Mutating a minibinder against a Clonostachys SRPBCC protein

The surface this binder covers is mostly beta sheet, with a few neighbouring loops, on an SRPBCC domain-containing protein from Clonostachys. Its strands display aromatic and aliphatic side chains among small polar and charged ones.

Target sequence: MGQAYSLFTKIEIDAPPDIVRSVLLDFERHKNWHGTYVFKCLDPKIKPIDLKPGDKLDMEIRGYTFMGYPYPFRFQPTIRENIPELLEWNGGPRMIFNGTHSFIFSYSRENPGGTTFIQSEAFTGLLAFLVGQNWAFGRQSLGHFQALSQDLKTAAEQQANGLGAGVS

Starting minibinder, 78 residues: MRYEEISPELRRELVEAVFEYLRRKLRLIPGPEEPEVKASVQDVYSVFVPVTSPRGERYLAWAVVFPDGEIEVVLLRR

Predicted starting complex, target first:
Amino acid sequence: MGQAYSLFTKIEIDAPPDIVRSVLLDFERHKNWHGTYVFKCLDPKIKPIDLKPGDKLDMEIRGYTFMGYPYPFRFQPTIRENIPELLEWNGGPRMIFNGTHSFIFSYSRENPGGTTFIQSEAFTGLLAFLVGQNWAFGRQSLGHFQALSQDLKTAAEQQANGLGAGVS
Amino acid sequence: MRYEEISPELRRELVEAVFEYLRRKLRLIPGPEEPEVKASVQDVYSVFVPVTSPRGERYLAWAVVFPDGEIEVVLLRR
Repeated sequence: MGQAYSLFTKIEIDAPPDIVRSVLLDFERHKNWHGTYVFKCLDPKIKPIDLKPGDKLDMEIRGYTFMGYPYPFRFQPTIRENIPELLEWNGGPRMIFNGTHSFIFSYSRENPGGTTFIQSEAFTGLLAFLVGQNWAFGRQSLGHFQALSQDLKTAAEQQANGLGAGVS
Repeated sequence: MRYEEISPELRRELVEAVFEYLRRKLRLIPGPEEPEVKASVQDVYSVFVPVTSPRGERYLAWAVVFPDGEIEVVLLRR
């Protein structure tokens, strides 16, 4: 009944972890490279890089559909961790549908100088089973994580190349 | 769809692989506690291991084990 259901994605990004993390945390420019997730600090005085455990985000996820109609989610998750290796938050009613979302920024072993970027969501509560891949919500969620990862890859690699090319 | 419980055999294999990675690649010493192992809706597993560095620093290691056998570890200070 309270079993956790988790989704994972992993992608290799040819940019250093600090660049990848900085692109993700630049919430003001997020709409320039990704259209599904909207991140804001709930307190506009807090810079995303300075988020600490207990601070809240104001989030909207626009890419879900129900019976063919757009069904955006808006909620205010709480930051659990914000360190160079991990950005993590938690939100939702704990007994019904609660999610812990994690972004892992690891140095890539496959591509030295790059990042192994992992996205994870652990769902708990009575409706957590909907994250299973037989359900539209679960398939859409995995697709959104994959799309965010790919868009972040493109944006971060462009920034890393622009930093190198920008001196010219 | 039904998510399989982790068999005792798979659990042992995951823990052994993670312990070897922690000891040999990261030079971390797993503690005596039984590791927590969690499945996902994919063939990806999380293994949580209390560890100590040679300098005495204590962490909780979150090891993510992918289907190809790759292991990625995040260290959380305890």

The binder lays its own strands across target F8, I104 and I118, while one of its loops runs alongside target S6 and L7. Every structure and verdict here reflects a computed picture of the interface, and none is a laboratory measurement. All mutations are in the binder. Each mutant is built from and compared with the baseline, the best design so far, which is initially the starting sequence.

Problem. Binder V74, on the fourth strand, rests against target L86 and I104. Is V74F predicted to be favourable or unfavourable for binding?

Solution. Strongly unfavourable, in the prediction. The mutant cannot be placed on the target with confidence, so there are no new contacts to inspect. Phenylalanine keeps the site hydrophobic, which suggests that shape is the trouble: a large ring may not fit where a compact, branched valine does.

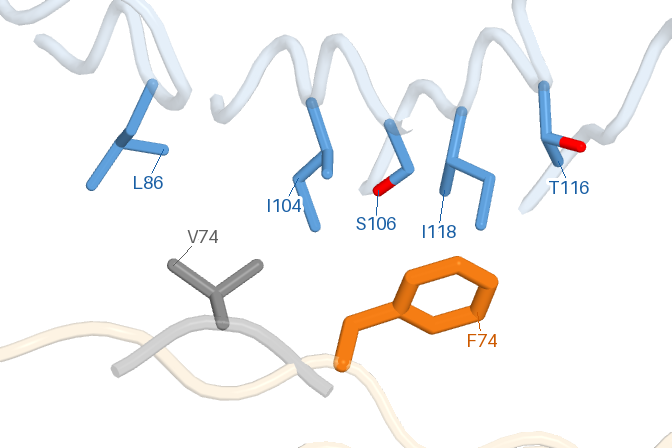
V74F near target L86, I104 and I118, with the old side chain gray, the new one orange and target residues blue. These views use one predicted model apiece and draw its polar contacts as dashes; the text follows the consensus of the predictions, so the two can differ.

Problem. Binder F66, on the third strand, lies against target K10 and I118. Does F66E weaken the modelled interaction?

Solution. Yes, the modelled interaction weakens, and the binding arrangement becomes uncertain. Glutamate could in principle pair with the target's lysine. But lysine also has a long hydrocarbon stem, and phenylalanine probably has the right shape to cover both that stem and target I118.

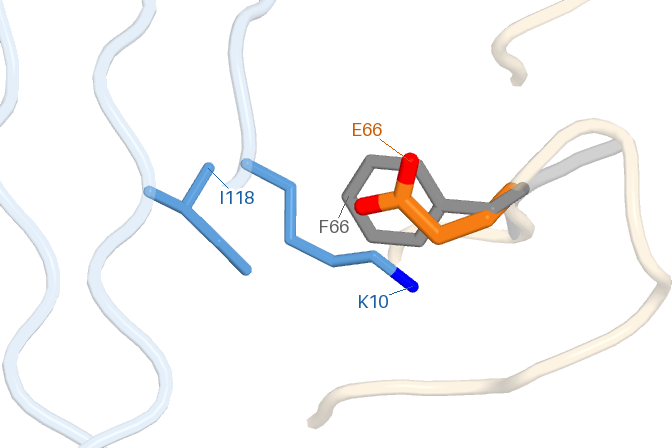
F66E, laid onto the baseline's pose, beside target K10 and I118.

Problem. Binder Y3, in a loop, touches target Y5 and G132 and hydrogen bonds to the G132 backbone. Binder Q42, in another loop, touches target L7 and F8 and hydrogen bonds to the F8 backbone. Which label fits Y3V/Q42W: beneficial, detrimental or neutral?

Solution. Detrimental, with a large predicted loss and no reliable placement. Valine cannot reproduce tyrosine's hydrogen bond, and tryptophan is unlikely to mimic glutamine's. Either change could be responsible, and this mutant does not separate them.

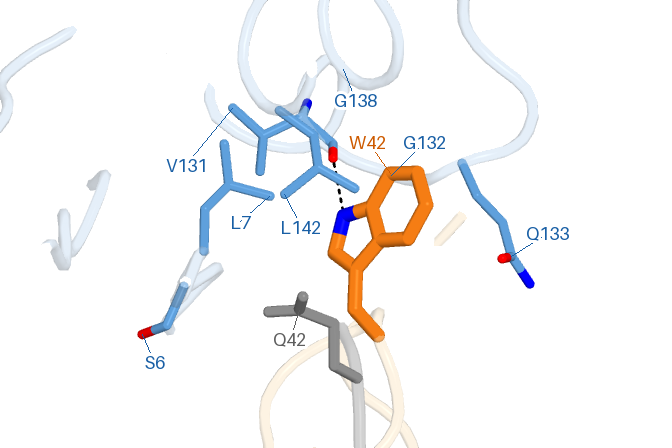
Q42W among target S6, L7, Q133 and L142.

Problem. Binder W62, on the third strand, spans target F8, S102, I104 and S120. Binder E70, on the fourth, forms a salt bridge with target K10 but sits near the like charge of target E110. Going by predicted binding, would we regret ordering W62T/E70Q?

Solution. Probably, since predicted binding gets much worse, and no dependable complex emerges. Threonine cannot cover the area of a tryptophan, while glutamine gives up the salt bridge along with the repulsion. The missing ring is a natural suspect, though the blame cannot be divided.

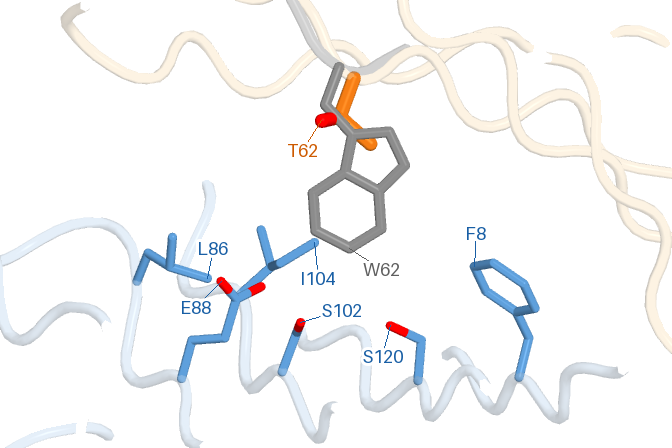
W62T facing target F8, S102, I104 and S120.

Problem. Binder V41, in a loop, touches target L7 and shares a backbone-to-backbone hydrogen bond with target S6. Binder V74 meets target L86 and I104. Can you tell whether V41P/V74H improves or worsens computed binding?

Solution. It greatly worsens computed binding, leaving the binder's position unresolved. Proline restricts the backbone and has no amide hydrogen to donate, so it may disturb the pairing with target S6. Histidine brings a polar ring to a site that seems suited to valine. Both may contribute.

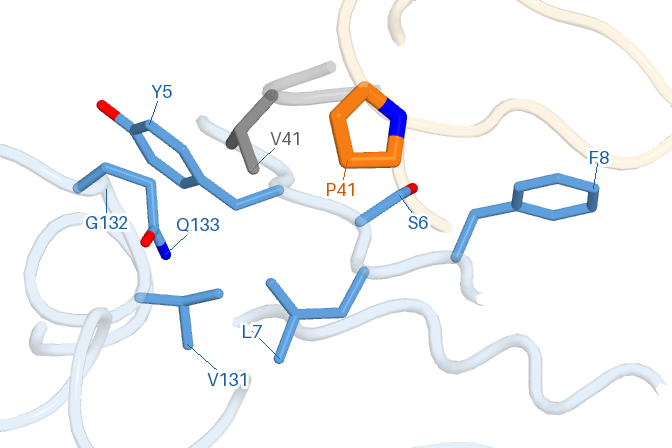
V41P alongside target Y5, S6, L7 and F8.

Problem. Binder Q42 lies against target L7 and F8 and hydrogen bonds to the F8 backbone. Should we expect Q42R to be favourable or unfavourable for binding?

Solution. The prediction is highly unfavourable, with no trustworthy bound structure. As a single mutation, this shows that position 42 matters in its own right. Arginine is longer, charged and only a hydrogen bond donor, so it probably cannot meet the target's backbone as glutamine's amide does.

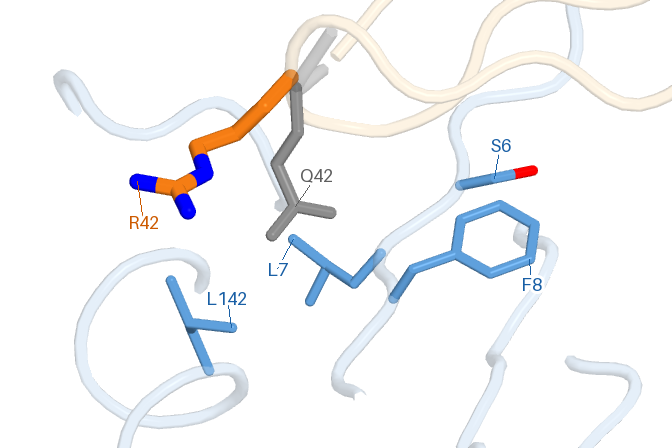
Q42R, superimposed on the baseline's pose, near target S6, L7, F8 and L142.

Problem. Return to binder F66 and its neighbours, target K10 and I118. Does F66W weaken the predicted interaction?

Solution. Yes, it is predicted to weaken sharply, and the contacts can no longer be assigned. Being aromatic is apparently not enough. With glutamate and tryptophan both losing, the likely preference is for a nonpolar side chain of about phenylalanine's size.

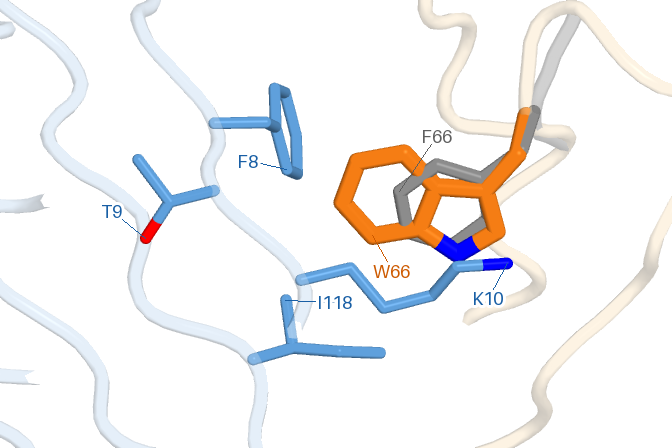
F66W, overlaid on the baseline's pose, with target F8, T9, K10 and I118.

Problem. Binder M1, at the start of the chain, has no consistent contact with the target. Binder V41 pairs with the backbone of target S6 and touches target L7. Would you label M1Q/V41F beneficial, detrimental or neutral?

Solution. Detrimental, by a wide computed margin. The mutant finds no convincing position on the target. A bulky ring at 41 might push the paired backbones apart, although an effect of M1Q cannot be excluded.

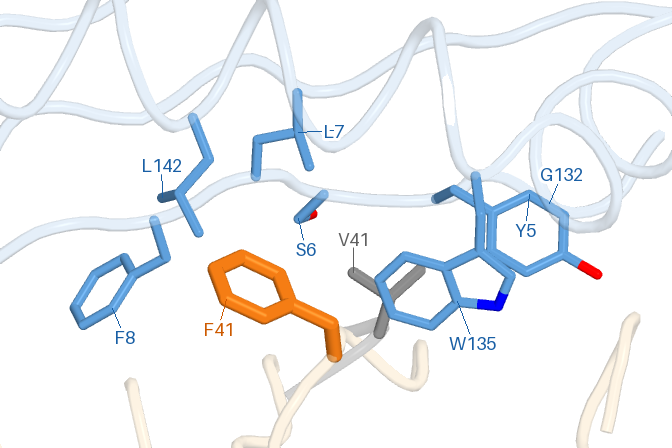
V41F near target Y5, S6, L7, W135 and L142.

Problem. Binder L76, on the fourth strand, only grazes target L86. As far as predicted binding goes, is L76K an order we would regret?

Solution. No, predicted binding improves greatly. K76 lies against target L86 and forms a salt bridge with target E88. Lysine seems to suit this spot along its whole length, with the stem meeting a hydrophobic neighbour and the charged tip reaching an acidic one. L76K enters the baseline.

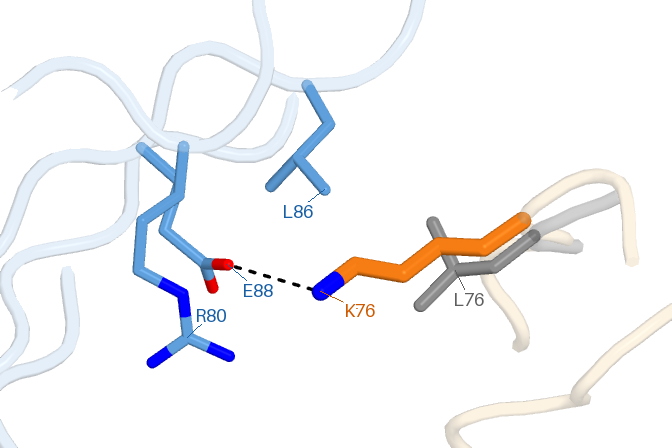
L76K with target R80, L86 and E88.

Problem. Binder R2, in the opening loop, makes no lasting target contact, while binder V64, on the third strand, touches target F8. Does R2K/V64I improve or worsen modelled binding?

Solution. It improves modelled binding. K2 still has no regular partner and I64 still touches target F8, so the contacts do not explain the gain. Isoleucine's extra carbon may fill the space beside the ring more snugly, but neither mutation is tested alone. Both join L76K in the baseline.

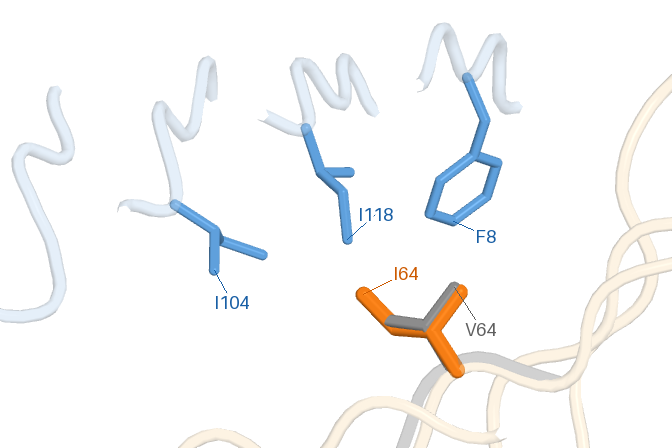
V64I beside target F8, I104 and I118.

Problem. Binder K76 now touches target L86 and pairs with target E88. Is K76A favourable or unfavourable for predicted binding?

Solution. Very unfavourable, as predicted here. A76 keeps no steady hold on the target. Alanine lacks both the reach and the charge of lysine, and since the larger, uncharged leucine also does much worse than lysine, the salt bridge is probably an important part of this position's value. K76 stays.

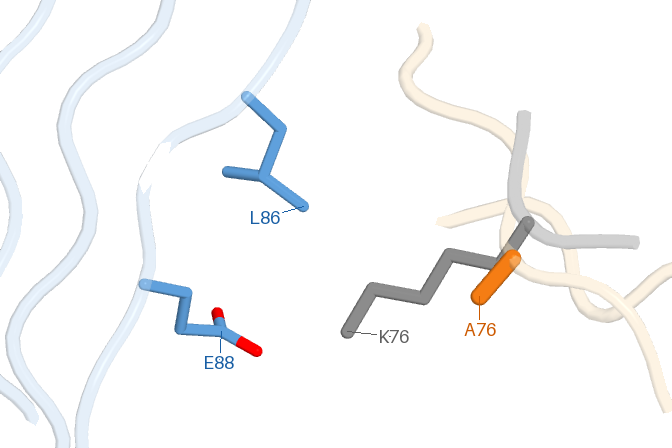
K76A opposite target L86 and E88.

Problem. Two residues back along that strand, binder V74 sits against target L86 and I104. Does V74K weaken the computed interaction?

Solution. Yes, the computed interaction is far weaker, and the complex is too uncertain to describe. Lysine would put a long, charged side chain against two hydrophobic residues. Together with the phenylalanine result, this suggests that the site needs something both compact and nonpolar.

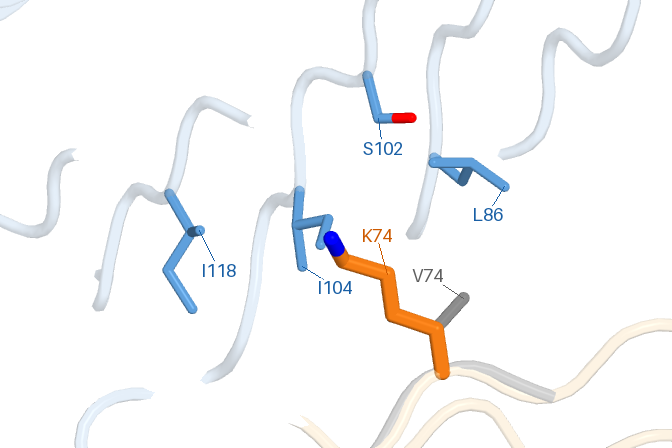
V74K, placed on the baseline's pose, near target L86, S102, I104 and I118.

Problem. Binder S40, a loop residue, touches target S6 and F8. In the current baseline, binder Q42 lies against target F8 and hydrogen bonds to its backbone. Is S40T/Q42F best called beneficial, detrimental or neutral?

Solution. Detrimental, and the predicted drop is large. T40 keeps the same partners. F42 meets target L7, Q133 and L142 but gives up target F8, and binder V41 loses both its backbone bond to target S6 and its contact with target L7. The ring may draw the loop out of alignment, though T40 could share the blame. New packing apparently does not make up for the lost hydrogen bonds.

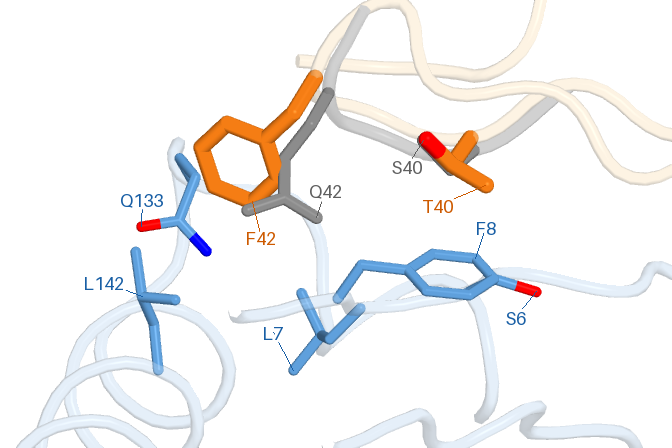
S40T/Q42F with target S6, L7, F8, Q133 and L142.

Problem. Binder V41 currently touches target Y5 and L7 and pairs with the backbone of target S6. Binder Q42 holds target F8 by packing and a hydrogen bond. Can you say whether V41S/Q42N improves or worsens predicted binding?

Solution. It worsens predicted binding. S41 keeps the backbone pairing and adds a hydrogen bond to the backbone of target S6, and N42 still bonds to the backbone of target F8. What these positions lose is their packing against target Y5, L7 and F8. The loop seems to need close side-chain contact as well as hydrogen bonds, although the share of each mutation is unknown.

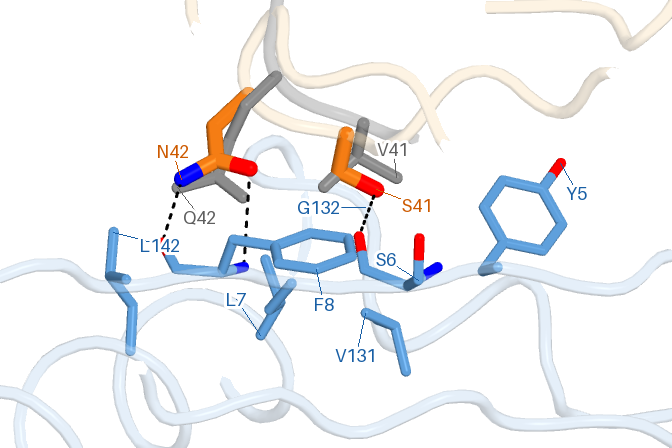
V41S/Q42N along target Y5, S6, L7 and F8.

Problem. Binder Q42 touches target F8 and bonds to its backbone, and binder V74 covers target L86 and I104. Is Q42M/V74P expected to be favourable or unfavourable for binding?

Solution. It is predicted to be deeply unfavourable, with no well-defined docking. Methionine has roughly glutamine's length without its amide, and proline, although compact, tends to disrupt a beta strand. Either could account for the result.

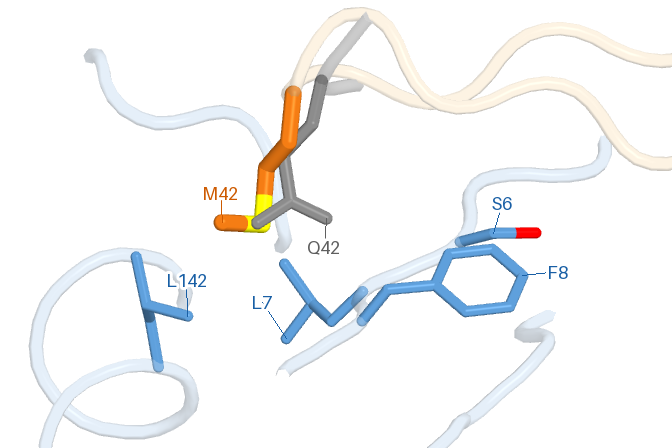
Q42M near target S6, L7, F8 and L142.

Problem. In the baseline, binder E72, on the fourth strand, forms a salt bridge with target R109, hydrogen bonds to target S106 and touches target I118. Does E72Y weaken the modelled interaction?

Solution. No, the modelled interaction tightens. Y72 gives up those polar bonds and lies against target K10, R109, T116 and I118. Elsewhere, binder V41 gains contact with target V131. A broad ring against the stems of lysine and arginine may be worth more than an exposed charge pair, and target R109 still has a salt bridge, with binder E70. E72Y is kept.

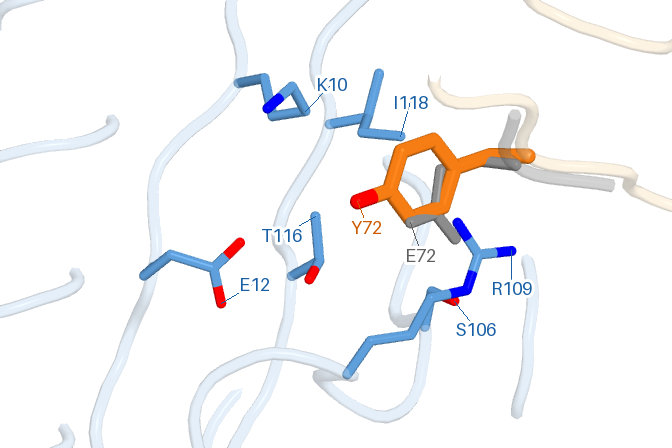
E72Y among target K10, S106, R109, T116 and I118.

The best design overall is R2K/V64I/E72Y/L76K. It is predicted to bind far better than the starting design, and its interface is modelled with confidence.

Final sequence: MKYEEISPELRRELVEAVFEYLRRKLRLIPGPEEPEVKASVQDVYSVFVPVTSPRGERYLAWAIVFPDGEIYVVLKRR

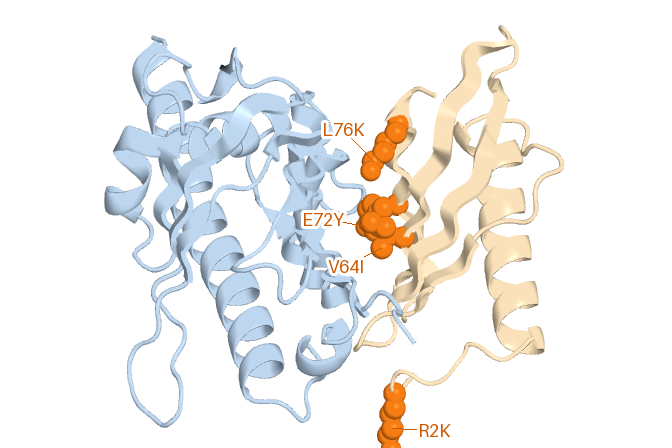
The whole final complex, with the target pale blue, the binder pale orange and side chains that differ from the start as orange spheres.

What, then, does this target want from a binder? At the centre, the predictions favour closely fitted hydrophobic side chains: binder W62 and I64 over target F8, binder F66 against target K10 and I118, and binder V74 against target L86 and I104. The evidence is most direct at 66 and 74, where added bulk and added charge each lower predicted binding. Positions 62 and 64 change only alongside other mutations.

Along target S6 to F8, the predictions favour a loop that combines hydrogen bonds to the backbone with side-chain packing, as binder V41 and Q42 do. Every mutant that alters either residue fares worse, so large rings, proline and arginine are poor bets where tried, as is the smaller polar pair of serine and asparagine.

Around the edges, they favour a long, positive side chain at binder position 76 to reach target E88, and a tyrosine at binder position 72 to lie across target K10, R109, T116 and I118. A nearby opposite charge is not sufficient reason to choose a charged residue: lysine beats leucine and alanine at 76, yet phenylalanine at 66 and tyrosine at 72 are both predicted to bind better than glutamate.